# Designing a minibinder for a helical face of a sigma-70 region 4 protein

A surface that mixes tyrosines and leucines with charged side chains poses a chemical problem: a binder must cover the nonpolar patches while accommodating charges that are costly to take out of water. Such a site lies on the helices of our target, the RNA polymerase sigma-70 region 4 domain-containing protein of Ligilactobacillus agilis.

Target sequence: MSDYQEVYDYFKHYKTIHEAITRLEERLETIKSKYELQAQKYSAEPSGKGGKPASYDTMLMQTERLYKQLEKLYYEADKIKATFDKQSILVDDQLAMRVIEMYFFDGMSHQEVAINLHLAPSRVSQLKRKGLECINLN

Starting binder, 68 residues: MSRDERLERLFRRARRMLEEDPDDRRGARLYDLLVFQVDLQGREPPKEQEELYERVVERRAERRRRRR

The two are predicted to dock like this:
Amino acid sequence: MSDYQEVYDYFKHYKTIHEAITRLEERLETIKSKYELQAQKYSAEPSGKGGKPASYDTMLMQTERLYKQLEKLYYEADKIKATFDKQSILVDDQLAMRVIEMYFFDGMSHQEVAINLHLAPSRVSQLKRKGLECINLN
Amino acid sequence: MSRDERLERLFRRARRMLEEDPDDRRGARLYDLLVFQVDLQGREPPKEQEELYERVVERRAERRRRRR
């Protein structure tokens, strides 16, 4: 049987991973935009090379490193979600499971969960705790 | 894991996101980033992935027609 704090921290890690994914994808978008601007300038030069910007090799190496991190992050997030999905079907209180899913895995704030389920904020807190106490990470 | 296998896993993720919701902006963004990476590597996107994107565009256009 898993401890409440251990389960809470494990599912909270899913949120942290997705924050990191968002920042990483924003970084990739910035690199893409810079490359497209530089490539446009480079292809307009009369040298006729039709080549790539001077920073091409650096961008390729950087983006490949970032995609390695991105795939690892998605893989780790998927493992956490799969654990929740597997364990949640074993729990009788499915409203509690829905609260946990909305808060940890759907990215909803405490208030958004309360509004969506038509529950008082104190009831959302109660269900979240009750639900986490029912989860076994193994 | 090879870089090809890594990109293929990420393409499959973008595919799942767009199949669940064709208007999913995160899925579309991931797809566009992956196409850019493949192009940066001097390769072309897998044909299967291009066909998926075309279906997403068609579904979005159909939904807009229904709203009129």

Every structure and binding outcome here comes from computation, and none from experiment.

Initially, binder helix 1 lies along target Y67, E71 and Y74, with salt bridges to E64, E71 and D78. Binder helix 2 spans target E25 to Y35 and Y56 to Y74.

## 1. Mutant Q41E

Against the starting design, Q41E is predicted to bind about equally well. In helix 2, binder Q41 only grazes target L60 and E64, and the glutamate grazes just L60. Binder L7 also loses its packing against target Y67. So marginal a position probably tolerates the added charge. The starting design stays.

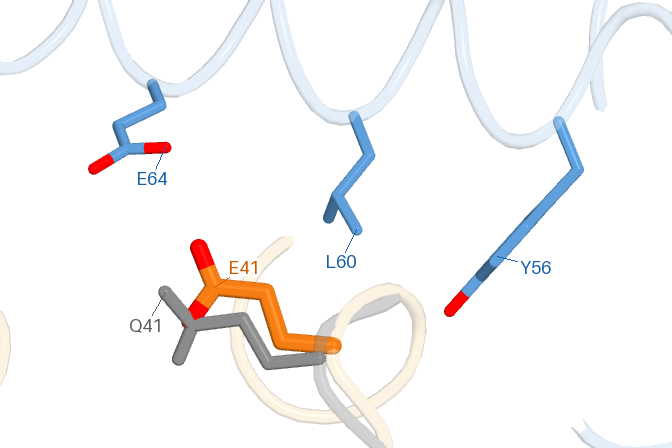
Q41E near target Y56, L60 and E64, with the old side chain gray, the new one orange and target residues blue. In every panel, a dashed line is a polar contact in that particular model; the text counts only contacts that most of the models share.

## 2. Mutant L7Y, R9E, L30E, F36M

These substitutions seem to hurt predicted binding severely. No reliable complex emerges, so only the old contacts can guide us. Binder L7, L30 and F36 pack against target Y67, Y74 and K32/Y35, respectively, while R9 pairs with target E71. Reversing that charge could cause repulsion, but no single substitution can be blamed.

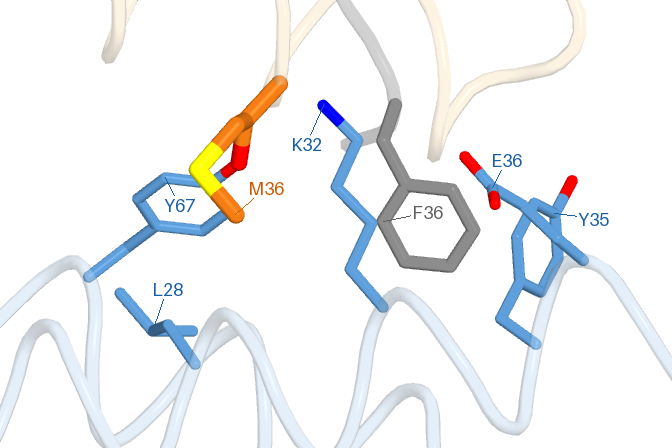
F36M with target L28, K32, Y35, E36 and Y67.

## 3. Mutant R6I

For R6I, the predicted strength of binding holds steady. Isoleucine keeps the arginine's helix 1 packing against target Y67, K68 and E71 and removes a positive charge beside K68. That charge appears to matter little on its own, and the substitution is not kept.

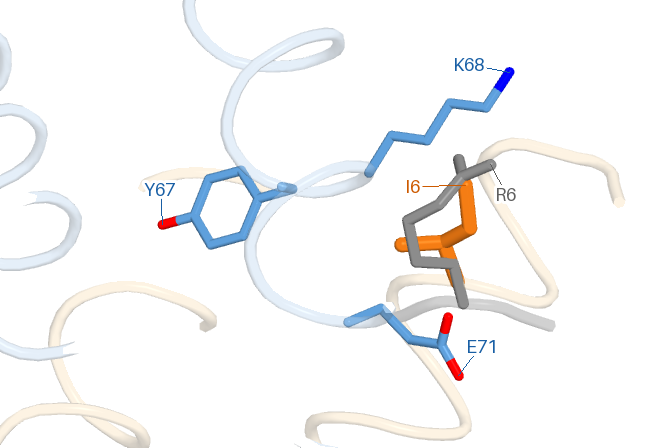
R6I beside target Y67, K68 and E71.

## 4. Mutant M1Q, R3Y, R26K, L33A

This mutant is predicted to be far worse than the starting design. Its placement is too uncertain to interpret. Originally, binder M1 touches target E71, R3 pairs with target E64, and R26 has no stable partner. Binder L33 rests against target E25, L28 and E29, a space alanine could hardly fill, although its effect is not isolated.

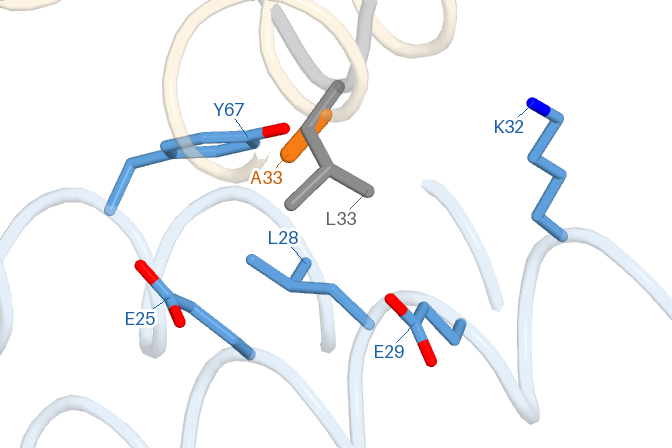
L33A with target E25, L28, E29, K32 and Y67.

## 5. Mutant R3A, R6A, R13Y, Q41E

This combination seems to help predicted binding and becomes the best design so far. In helix 1, A3 packs against target E64 in place of a salt bridge, and A6 touches target K68 and E71 without a competing positive charge. Binder Y13 trades the salt bridge to target D78 for packing against it, and stays against Y74. Binder E41 rests on target L60, despite the like charge of nearby E64.

Elsewhere, binder R16 takes over the bridge to D78, M17 reaches target Y74, and R26 hydrogen-bonds to target H18, while L40 loses a backbone hydrogen bond to target Y56. Shorter side chains may let helix 1 settle better, but this mutant cannot apportion the credit.

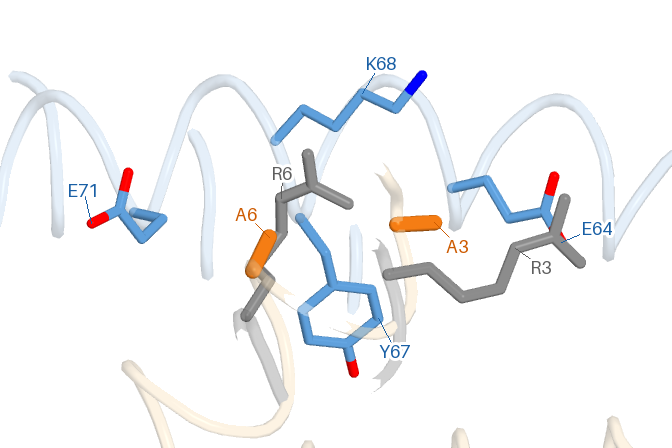
R6A and R3A facing target E64, Y67, K68 and E71.

## 6. Mutant R25E

With R25E, predicted binding is essentially unchanged. Neither side chain at this helix 2 position holds a target contact, which probably explains why charge reversal is tolerated. Binder R29 loses its salt bridge to target E29 without apparent cost. The substitution is set aside.

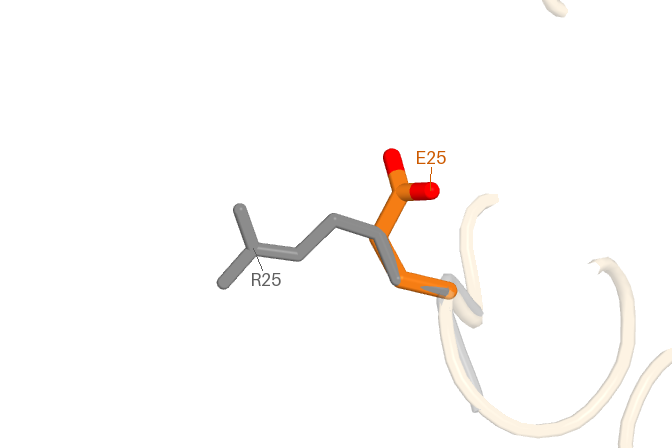
R25E, with no target residue near enough to draw.

## 7. Mutant R59H

R59H is computed to be roughly equivalent to the best design so far and is not kept. This helix 3 position has no lasting target contact as arginine or histidine. The hydrogen bond between binder R26 and target H18 disappears, suggesting that it is dispensable.

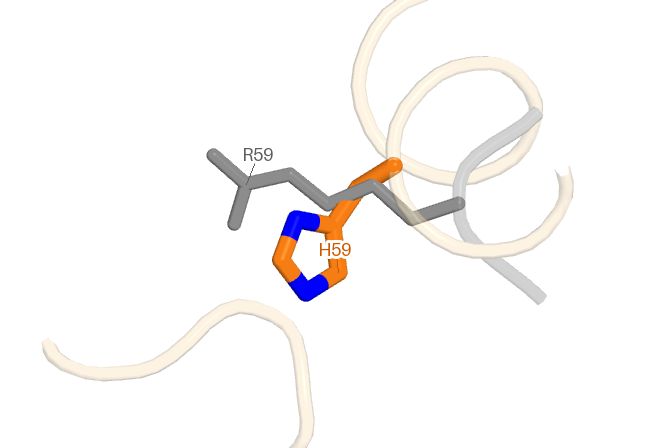
R59H, with the old binder superimposed on the new pose and no target residue within drawing range.

## 8. Mutant K47P

K47P seems to matter little for predicted binding and is not adopted. Proline can disrupt a helix, but neither residue at this helix 3 position engages the target. Binder L40 regains its backbone hydrogen bond to target Y56, while F36 leaves target I31 and T63, and D39 loses a hydrogen bond to target Y35.

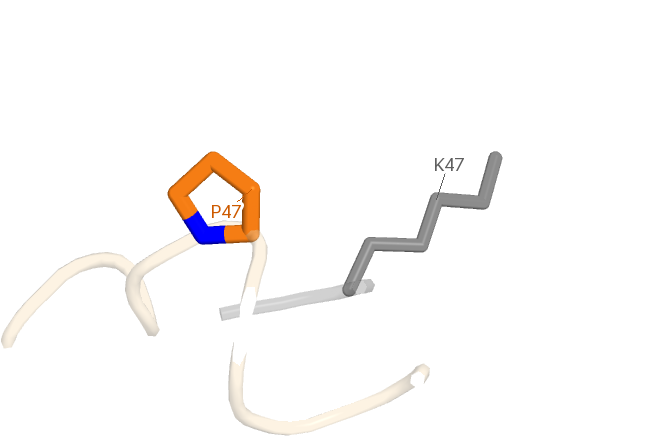
K47P, with no target residue close enough to show.

## 9. Mutant L7I, L10T, R29S, F36V

Here the predicted strength of binding falls sharply. No dependable pose is found. In the best design so far, binder L7 and L10 cover target Y67, with L10 extending to L70, E71 and Y74. Binder R29 pairs with target E25 and E29, and F36 lies against target I31, K32, Y35 and T63. Reshaping or shrinking all these side chains plausibly removes too much packing.

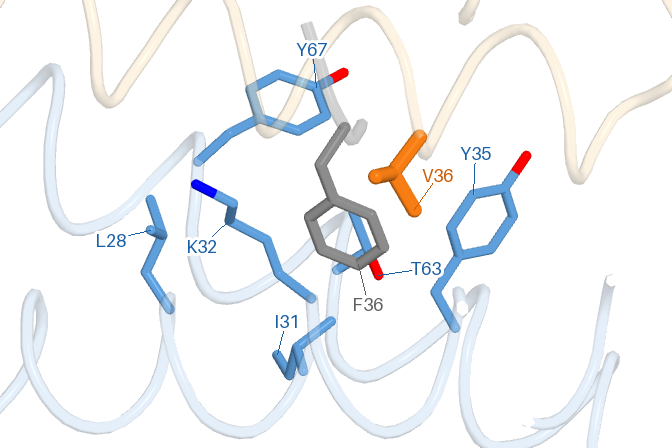
F36V among target L28, I31, K32, Y35, T63 and Y67.

## 10. Mutant R9K, L10N, R16L, F36R

This mutant is predicted to fall far below the best design so far. Again, the model cannot place it with confidence. The nonpolar contacts of binder L10 and F36 pass to polar side chains, which are costly to bury. Leucine cannot keep the R16 bridge to target D78, although K9 preserves the charge facing target E71. The individual effects remain unknown.

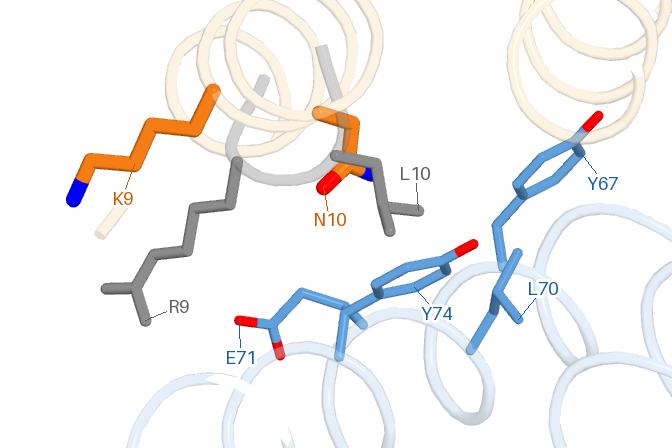
L10N and R9K near target Y67, L70, E71 and Y74, with the mutant overlaid on the earlier design's pose.

## 11. Mutant Y13W, R16H, Q37T, L40N

These substitutions seem to damage predicted binding greatly. Binder W13 shifts from target Y74 and D78 to E71, Y74 and Y75, and H16 gives up the D78 bridge. In helix 2, T37 hydrogen-bonds to target Y67 instead of T63. Binder N40 keeps target Y35 but abandons M59 and L60, which are natural partners for leucine. The damage may be shared between both helices.

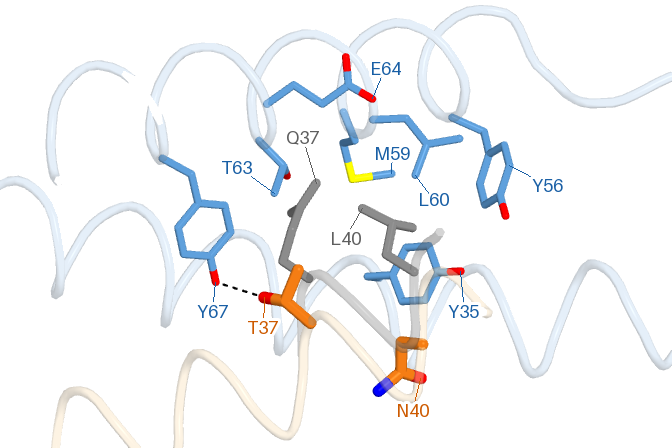
L40N and Q37T with target Y35, Y56, M59, L60, T63, E64 and Y67.

## 12. Mutant D39H

For D39H, predicted binding stays about level, and aspartate is retained. In helix 2, binder D39 packs against and hydrogen-bonds to target Y35, whereas histidine has no lasting contact. Binder F36 exchanges target I31 and T63 for E36, and L40 recovers its backbone bond to target Y56. The D39 contact therefore appears optional.

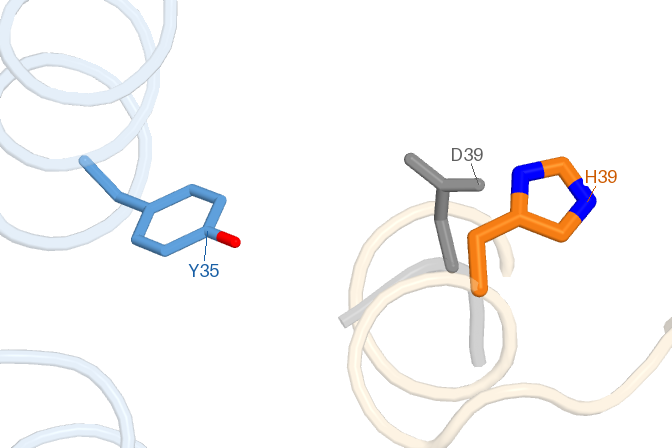
D39H beside target Y35.

## 13. Mutant M1Q, A3R, Y13R, D39L

Against the best design so far, this mutant is predicted to be worse. Binder Q1 and L39 lose contact with target E71 and Y35, and R3 touches target E64 without a salt bridge. Binder R13 pairs with target D78, but R16 no longer does. Binder A6 and L10 also lose packing against target K68 and Y67, respectively, suggesting a looser helix 1.

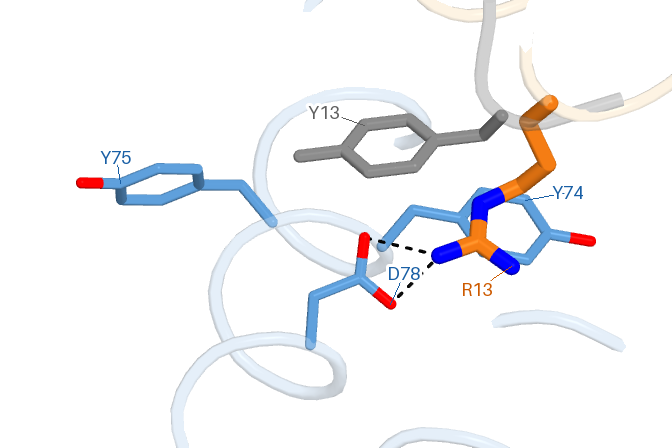
Y13R with target Y74, Y75 and D78.

## 14. Mutant L10V

L10V seems to improve predicted binding and is carried into a new best design so far. Valine keeps target Y67 and E71 but no longer reaches L70 or Y74, and binder R29 loses its bridges to target E25 and E29. These losses do not explain the gain. A compact nonpolar side chain may simply fit better beneath helix 1.

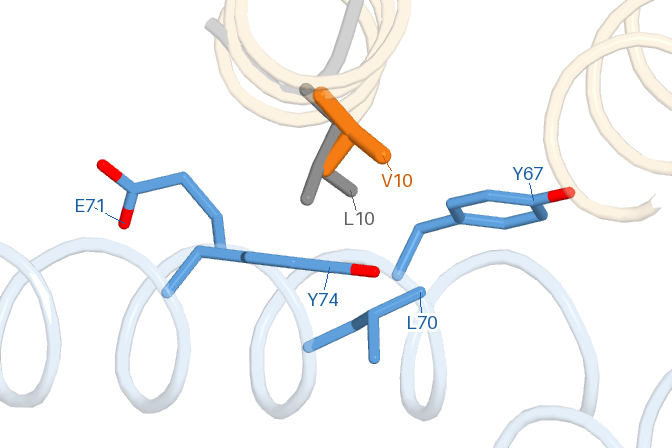
L10V facing target Y67, L70, E71 and Y74.

## 15. Mutant A3N, R9Y, V10L, R25E

For this mutant, the predicted strength of binding drops steeply. Binder N3 still touches target E64, and E25 makes no stable contact. Binder Y9 packs against target E71, Y74 and Y75 but sacrifices the E71 salt bridge, while L10 reaches target L70 and Y74 and leaves Y67. Undoing the favorable valine probably contributes, and the lost charge pair may too.

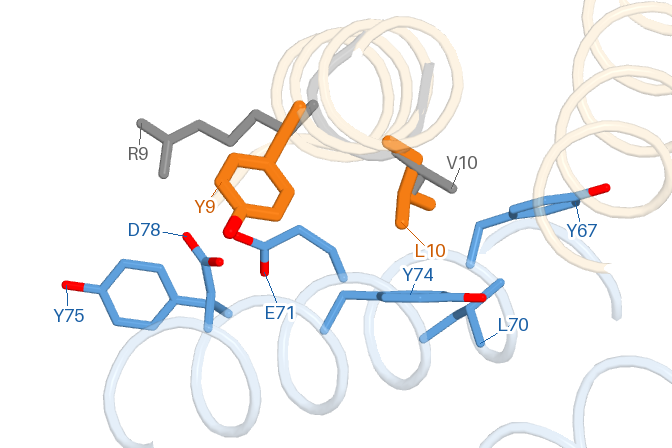
V10L and R9Y with target Y67, L70, E71, Y74, Y75 and D78.

## 16. Mutant M1W

M1W is computed to be worse than the best design so far, so methionine stays. Both side chains touch target E71 from the binder's N-terminal loop, leaving the decline unexplained by contacts. The rigid indole may fit less easily than a flexible chain.

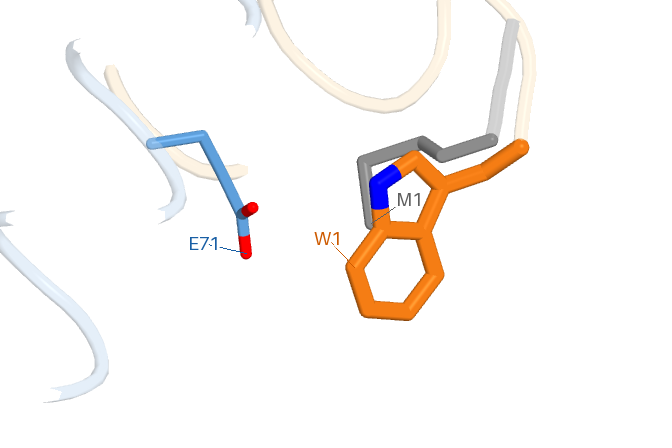
M1W beside target E71.

## 17. Mutant Y13R

Y13R seems to weaken predicted binding and is rejected. Arginine still packs against target Y74 and turns the D78 contact into a salt bridge. This lone reversal supports a role for tyrosine in the gain of mutant 5. Its ring may cover Y74 better, while binder R16 already offers D78 a countercharge.

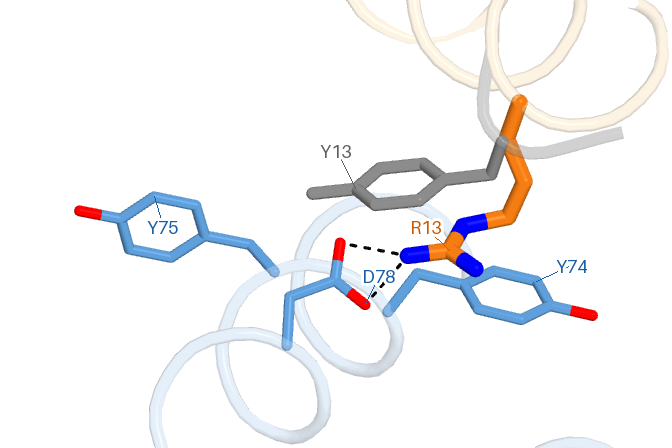
Y13R near target Y74, Y75 and D78.

## What the target favors

The best design overall is mutant 14, which carries R3A, R6A, L10V, R13Y and Q41E. It has a confidently modelled interface and is predicted to bind far better than the start.

Final sequence: MSADEALERVFRYARRMLEEDPDDRRGARLYDLLVFQVDLEGREPPKEQEELYERVVERRAERRRRRR

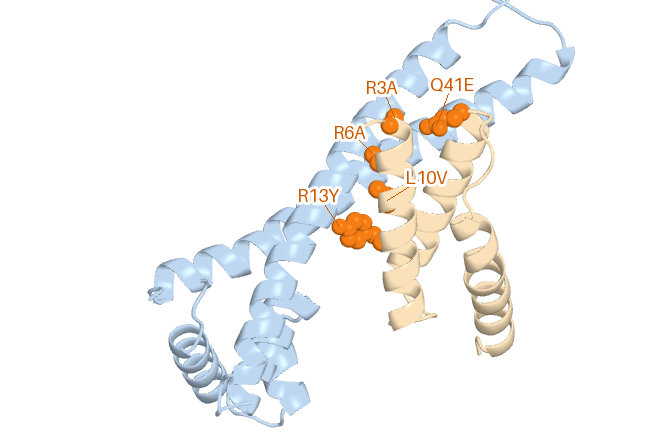
The final complex, with the target pale blue, the binder pale orange and side chains that differ from the start as orange spheres.

Along helix 1, the predictions most clearly favor valine over leucine at binder position 10, against target Y67 and E71, and tyrosine over arginine at 13, against target Y74 and D78. Methionine is preferred to tryptophan at position 1. The alanines at 3 and 6 and the salt bridges from binder R9 and R16 to target E71 and D78 fit this arrangement, though their separate contributions are unresolved.

The rest of the modelled interface is largely nonpolar. Binder L7 and L34 cover target Y67, L30 meets target Y74, L33 meets target L28, F36 lies against target K32 and Y35, and L40 reaches target Y56, M59 and L60. Binder Q37 adds a hydrogen bond to target T63.

The predictions argue against shrinking these nonpolar side chains or making them polar, although that evidence comes from combined substitutions. Binder positions 25, 39, 47 and 59 tolerate the changes tried. At this site, the predictions favor a close fit over simply adding bulk or salt bridges.